A nanobody against Caballeronia glutaredoxin 2

An aspartate sits in a loop of this target, glutaredoxin 2 from Caballeronia, presenting a negative charge right beside a leucine-bearing helix. That helix and the neighbouring strands and loops made up the site. Every structure and binding effect described here was computed rather than measured.

Target sequence: MTEEGAPFVLYGRAWCHLCEDMRAELEPIAKRFGVGIQWIDIDEDPLLDARYNERVPVLMLDGIELCHYRLDRDAVHAALRQRRP

Starting nanobody: EVQLVESGGGLVQAGESLRLSCAASGSTSNIAEMGWYRQPPGKQREGVAAILGGNVELYAESVKGRFAISKANAKNTVYLQMNSLRPEDTAVYYCKVNVNNKVYWGQGTQVTVSS

The two are predicted to dock like this:
């Protein structure tokens, strides 16, 4: 296995339909590639809330933002393929 | 499991500088956030500065221009350079590391700024 841990970071908040939708759409893709997802609730951290309040959900892989609001499946697959030559 | 080692606190006079460090060891793959939070006397813990993946730096408004966060990636160490310190910066400063859906906190280091 060339990937370890949870390199996806998904910023969101509770009671957020877009956040739930992005997470649900991402999970099967992440599972297929053998990587996990770190979920971060921005309401629990004022610094994160100030940064991401109007932008959630925001999806990061290896520190690079791939998409926000709605999953960009092509961007996700492209980024994952670069991790696994 | 992650262990945090904090250092650099102390007693200084207003206008002086301190540098905090926090080294993370153990299962440190995929760190989502490293940062500094503080608890002033009689108040709730508040965010000070954080560095996220992609080297995104976040600062509380009260410290912008005076504090600088940085990271030594090879050592999984985060630093907080605190310049132009004020008595209101007096607090216990805590290192925070968020990694693999777990949040780790340091034991805290006292920073006291006298007038």

Numbering is sequential along each chain, without an antibody scheme, and all edits were to the binder. At the start, the target's Asp45 formed a salt bridge with Lys96 of the binder's CDR3 and a hydrogen bond with framework Tyr37, with Glu33 of CDR1 nearby. In CDR2, Leu52 and Leu58 rested on the target helix. The binder's Asn30, Asn100 and Asn101 hydrogen-bonded along the target strand running from Ile37 to Trp39.

With Y59K, in CDR2, predicted binding stayed put. Tyrosine and lysine alike only grazed the target's Leu47, which suggests that little depended on this side chain. The binder's Asn30 also lost touch with the target's Pro7. The starting design was kept.

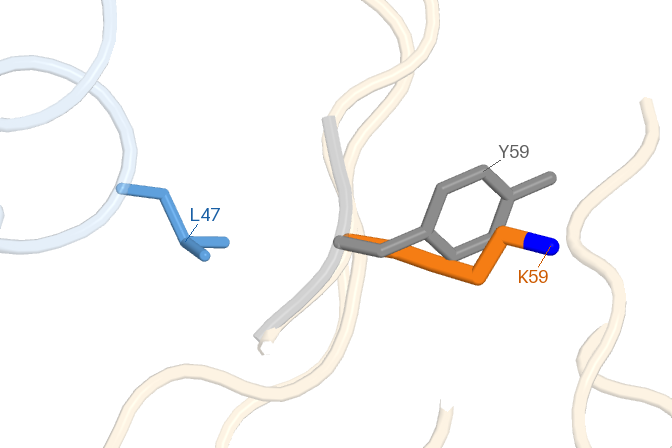
Y59K beside the target's Leu47, with the old side chain gray, the new one orange and target residues blue, as in all close-ups. Dashes in these pictures mark polar contacts in a single prediction; the discussion ignores those that don't recur across predictions.

The modelled interface after N98K+N101Y, both in CDR3, was far less stable, and no reliable pose emerged. The binder's Asn98 had only brushed the target's Gln38 and Ile40, whereas Asn101 had hydrogen-bonded to the backbone of its Ile37 and Trp39. Disturbing those bonds was a plausible cause, though the edits were not separated.

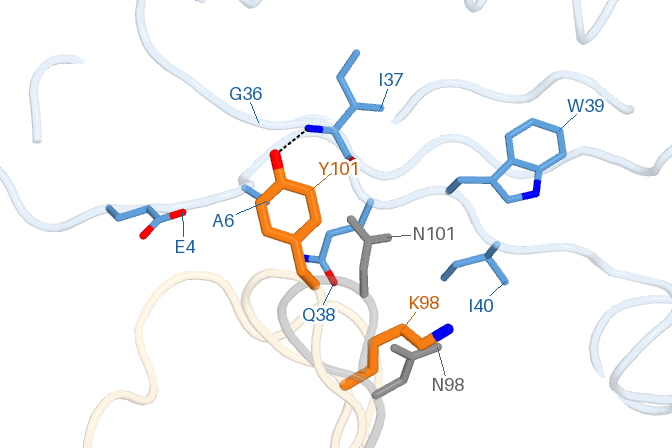
N98K+N101Y with the target's Ile37, Gln38, Trp39 and Ile40.

Under G53A+V56L, in CDR2, the predicted interface became stronger. Ala53, like the glycine, hardly reached the target's Gly63, but Leu56 settled against the target's Arg51, which valine had only skimmed. The stem of an arginine offers nonpolar surface, so the longer reach may have helped, although either edit could have contributed. This became the best design so far.

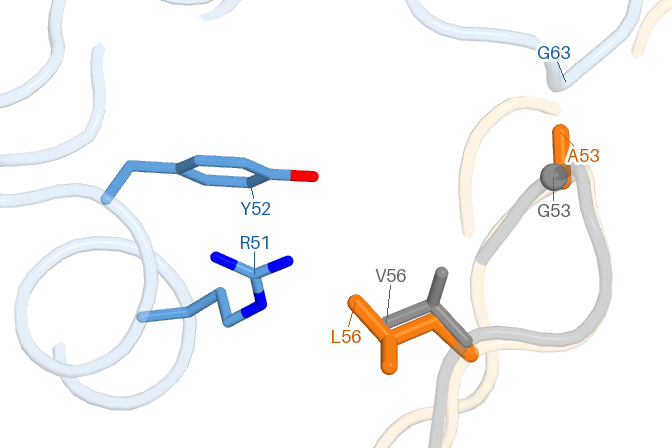
G53A+V56L with the target's Arg51, Tyr52 and Gly63.

Next to that design, the S29T+Y59F mutant was predicted to bind about equally well. Neither serine nor threonine at CDR1 position 29 made lasting contact, and Phe59 remained at the fringe of the target's Leu47. Neither edit was kept.

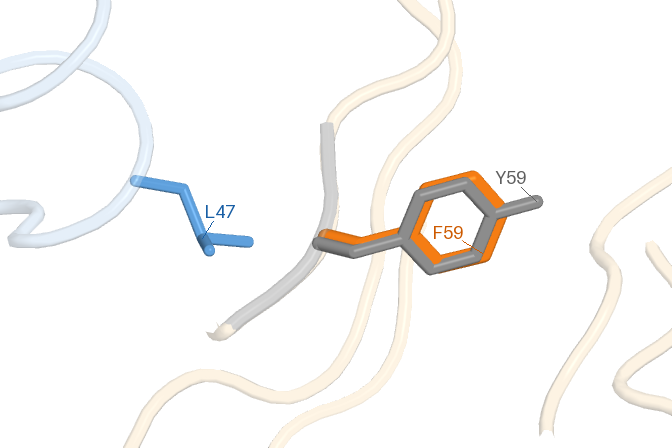
Y59F beside the target's Leu47.

Swapped into the best design so far, N30L+N101D severely impaired predicted binding and left no dependable pose. The binder's Asn30 had lain along the target's Gly5 to Pro7, hydrogen-bonding to the Ala6 backbone. A leucine side chain cannot make that bond, and aspartate at 101 lacks the amide that can donate to backbone carbonyls, so either loss might have been responsible.

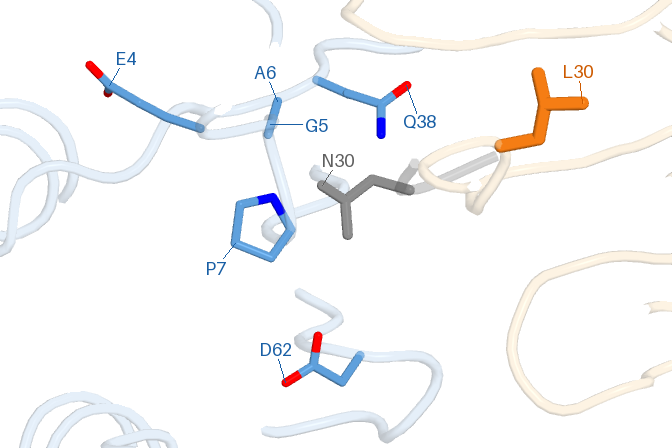
N30L laid onto the earlier design's pose, with the target's Gly5, Ala6, Pro7 and Gln38.

With K96N, predicted binding fell steeply, and the binder again could not be placed with confidence. Asparagine is shorter than lysine and neutral, so it could not replace the salt bridge to the target's Asp45. As a lone edit, this pointed directly to Lys96 as an anchor.

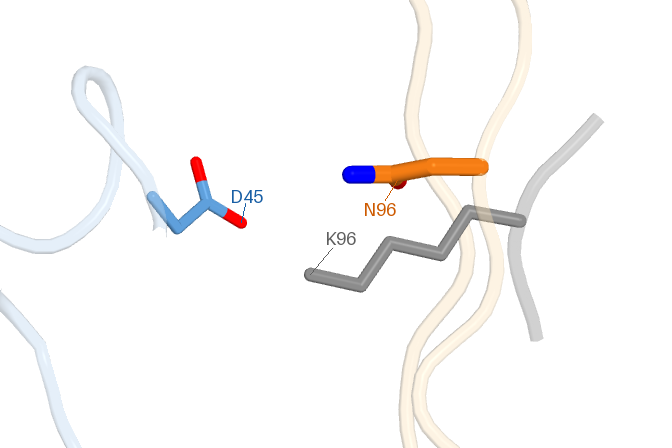
K96N beside the target's Asp45.

The modelled interface after A53M+Y59I was more stable. Where alanine had just grazed the target's Gly63, methionine lay against its Val9, Asp62 and Gly63, while Ile59 stayed as marginal as the tyrosine. A long, flexible, nonpolar chain filling that space seemed the likelier explanation, and both edits were carried forward.

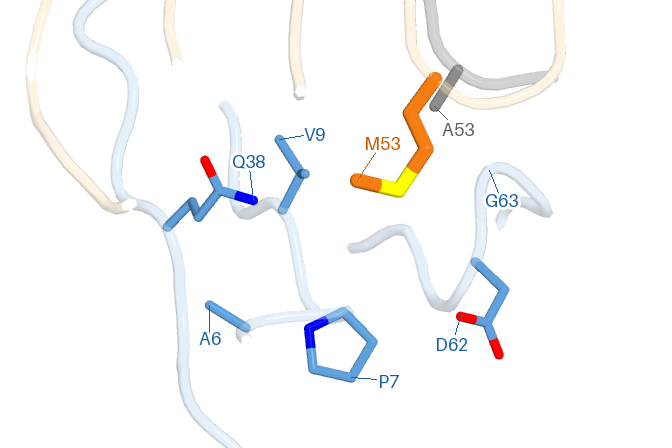
A53M with the target's Val9, Asp62 and Gly63.

Under L58E+I59L, the predicted interface became far weaker, with no trustworthy pose. The binder's Leu58 had covered the target's Leu47 and Arg51, and putting a carboxylate against that leucine was probably costly. The accompanying edit at 59 could not be excluded.

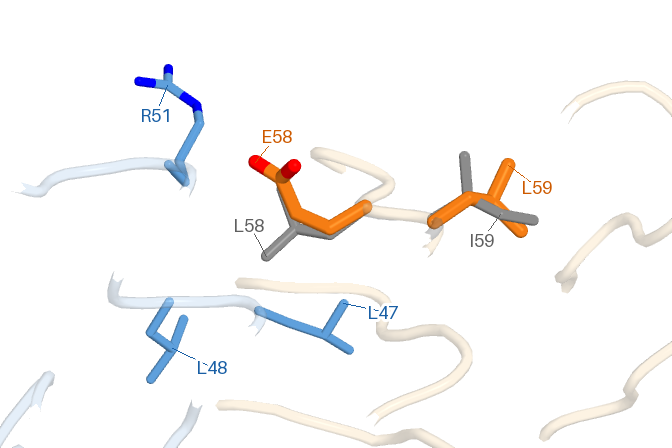
L58E+I59L laid onto the earlier design's pose, with the target's Leu47, Leu48 and Arg51.

Compared with the best design so far, L56W was predicted to bind far worse. Tryptophan met the target's Arg55 instead of Arg51, and the pose shifted. The binder's Ala32 gained contacts with the target's Val9, Tyr11 and Ile40, but Asn30, Leu52 and Met53 lost their respective holds on the target's Ala6, Leu48 and Asp62. The ring was apparently too bulky for the original arrangement.

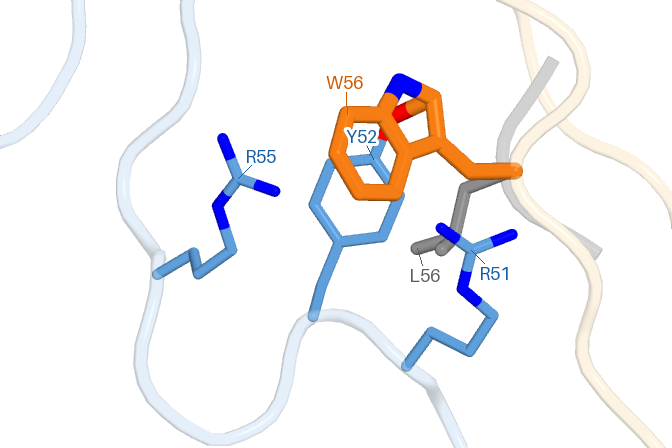
L56W, with the old binder laid onto the new pose, beside the target's Arg51, Tyr52 and Arg55.

Introducing M53L+I59L badly impaired predicted binding. Leu53 kept contact with the target's Asp62 but not Val9 or Gly63, while Leu59 still only brushed its Leu47. A shorter, branched chain may have fitted less well than methionine, though the second edit clouded that reading.

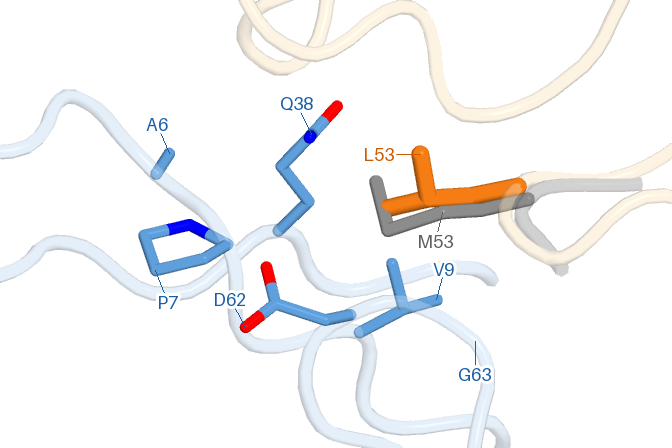
M53L with the target's Val9, Asp62 and Gly63.

With M53Q, predicted binding went down. Glutamine touched the target's Gly63 and hydrogen-bonded to its backbone, but gave up Val9 and Asp62, and the binder's Asn30 lost its bond to the target's Ala6. This edit isolated position 53, and suggested that a new hydrogen bond did not repay the lost nonpolar packing.

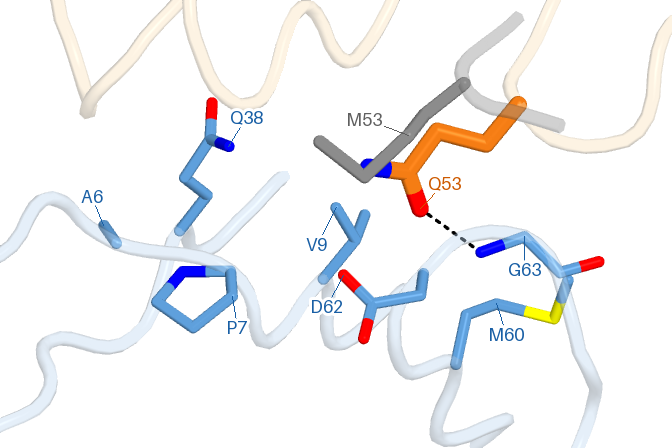
M53Q with the target's Val9, Asp62 and Gly63.

The modelled interface after E33L, in CDR1, was more stable. Glutamate had held a negative charge close to the target's Asp45, whereas leucine nestled against its Leu48. The edit probably both relieved repulsion and buried hydrophobic surface, and this mutant became the best design so far.

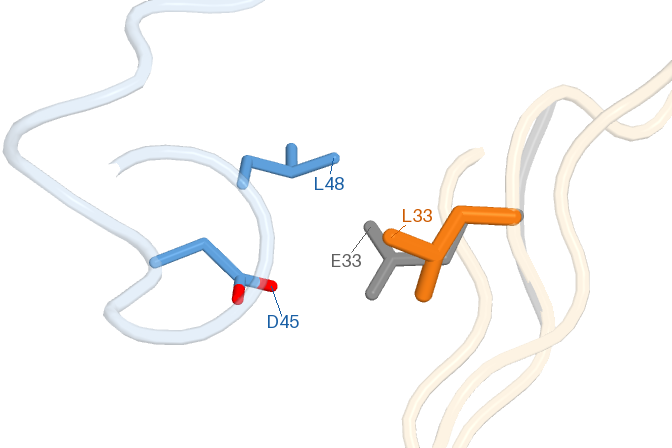
E33L with the target's Asp45 and Leu48.

Under L56D+N98D, the predicted interface became neither stronger nor weaker. Asp56 stayed against the target's Arg51 and added a salt bridge to it, and Asp98 rested on its Ile40. The cost of stripping water from the charges may have offset those gains. The edits were not kept.

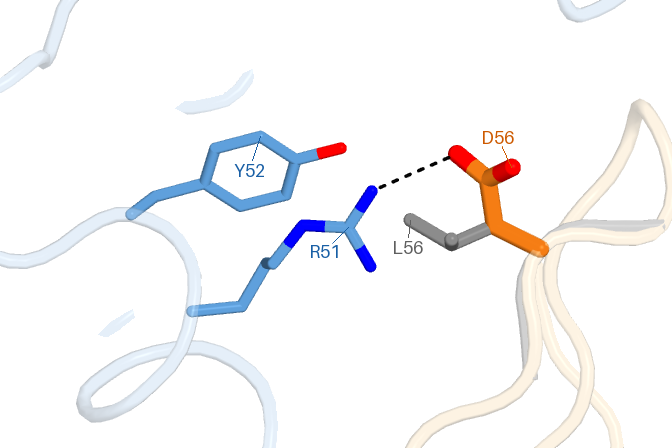
L56D with the target's Arg51 and Tyr52.

Next to the best design so far, M53G+N98Y was predicted to bind worse. Tyr98 leaned on the target's Ile40 and hydrogen-bonded to the Trp39 backbone, but Gly53 retained only a faint touch of the target's Gly63. Vacating the methionine's space plausibly outweighed anything tyrosine added.

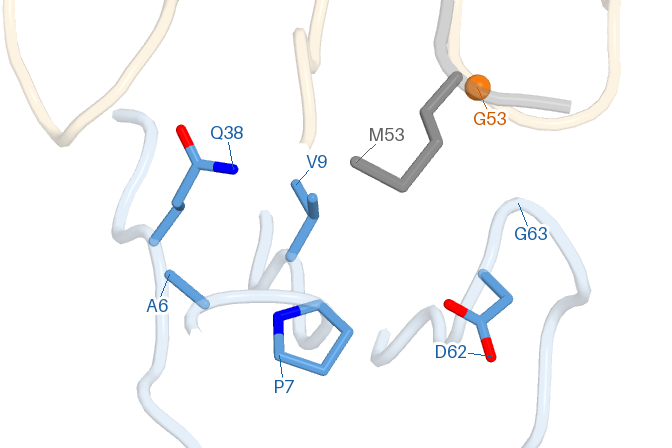
M53G with the target's Val9, Asp62 and Gly63.

Swapping in L56R+L58N greatly impaired predicted binding. Arg56 reached the target's Met60 and hydrogen-bonded to Tyr52, but brought a positive charge up against Arg51. Asn58 hydrogen-bonded to the target's Arg51 and the Leu47 backbone, yet no longer packed against that leucine. Repulsion, lost hydrophobic cover or both could explain the drop.

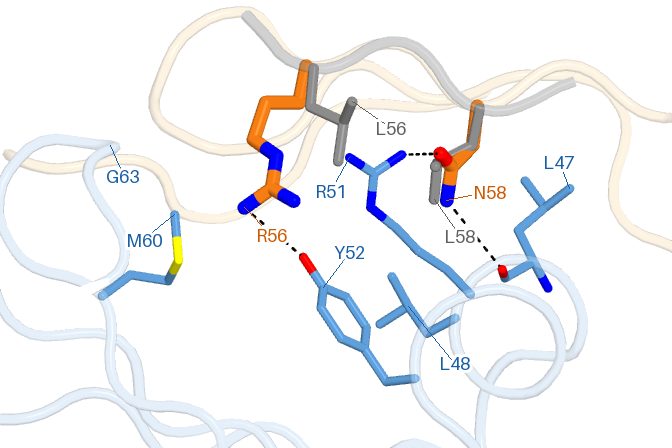
L56R+L58N with the target's Leu47, Arg51, Tyr52 and Met60.

With S27G+L58E, predicted binding dropped sharply. CDR1 position 27 made no lasting contact before or after, while Glu58 stayed against the target's Leu47 and Arg51 and even formed a salt bridge with the arginine. The contacts alone did not explain the loss, but every mutant replacing Leu58 with a polar residue had fared badly, suggesting a preference for hydrocarbon there.

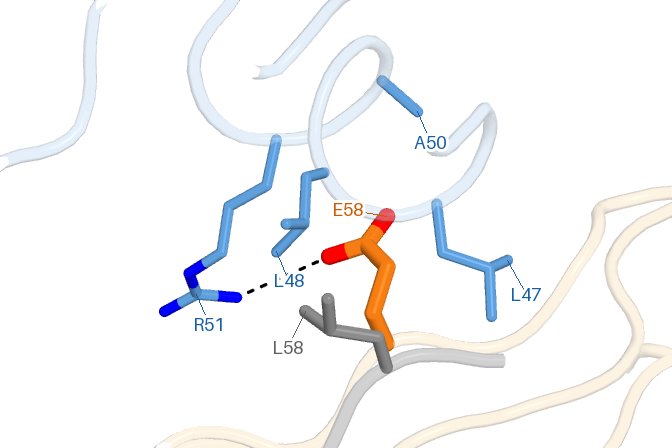
L58E with the target's Leu47, Leu48 and Arg51.

The modelled interface after G54V+I59L was less stable. Val54, in CDR2, made fuller contact with the target's Gly63, but Leu59 drifted off the target, and the binder's Met53 and Leu56 lost the target's Val9 and Arg51, respectively. Valine may have distorted the loop, although I59L had now appeared only in mutants that lost ground, and never alone.

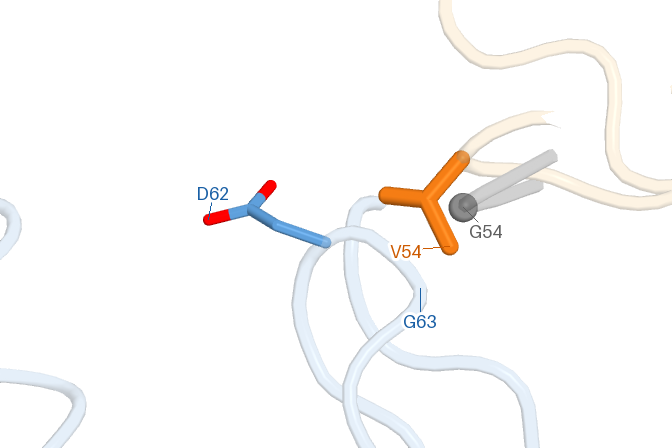
G54V with the target's Asp62 and Gly63.

Under K96H+N101H, the predicted interface became far weaker. His101 preserved the hydrogen bonds to the backbone of the target's Ile37 and Trp39. His96, shorter than lysine and mostly uncharged, scarcely reached the target's Asp45, and the binder's Tyr37 slipped off the target's Leu47. Given K96N, the missing salt bridge was the likelier cause.

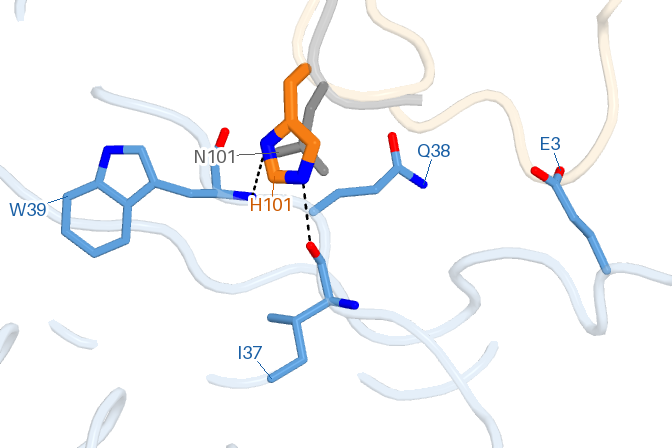
N101H with the target's Ile37, Gln38 and Trp39.

The best design overall carried E33L+G53M+V56L+Y59I relative to the start. It was predicted to bind far better than the starting nanobody, with a confidently modelled interface.

Final nanobody: EVQLVESGGGLVQAGESLRLSCAASGSTSNIALMGWYRQPPGKQREGVAAILMGNLELIAESVKGRFAISKANAKNTVYLQMNSLRPEDTAVYYCKVNVNNKVYWGQGTQVTVSS

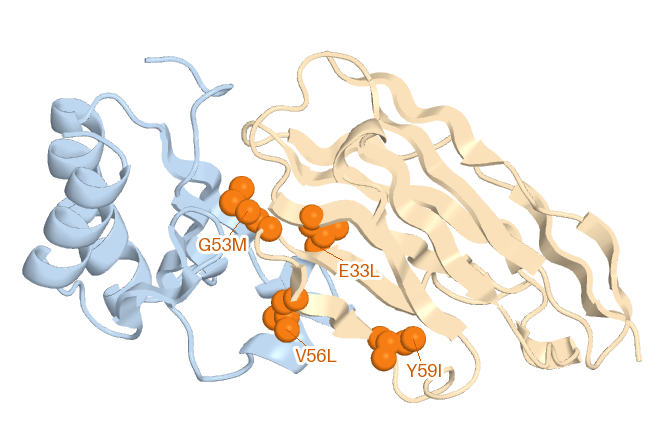
The whole final complex, with the target pale blue, the binder pale orange and the side chains that differ from the start as orange spheres.

The predictions favored meeting the target's Asp45 with a long, positive side chain, Lys96, supported by the binder's Tyr37 and with no acid at position 33. They favored nonpolar cover along the target helix, with the binder's Leu33 and Leu52 on Leu48, and its Leu58 on Leu47 and Arg51. Binder position 56 suited a medium-sized residue against that arginine, either leucine or possibly aspartate, and position 53 did best with methionine reaching the target's Val9, Asp62 and Gly63. The binder's Asn30, Asn100 and Asn101 supplied backbone hydrogen bonding and seemed worth keeping, though none was tested alone.

The predictions disfavored losing the charge at 96, tryptophan at 56 and glutamine at 53. With less certainty, because the edits came in pairs, they also disfavored arginine at 56, polar residues at 58, leucine or glycine at 53, valine at 54 and leucine at 59. On this surface, an extra hydrogen bond or salt bridge was generally a poor trade for a well-fitted nonpolar side chain.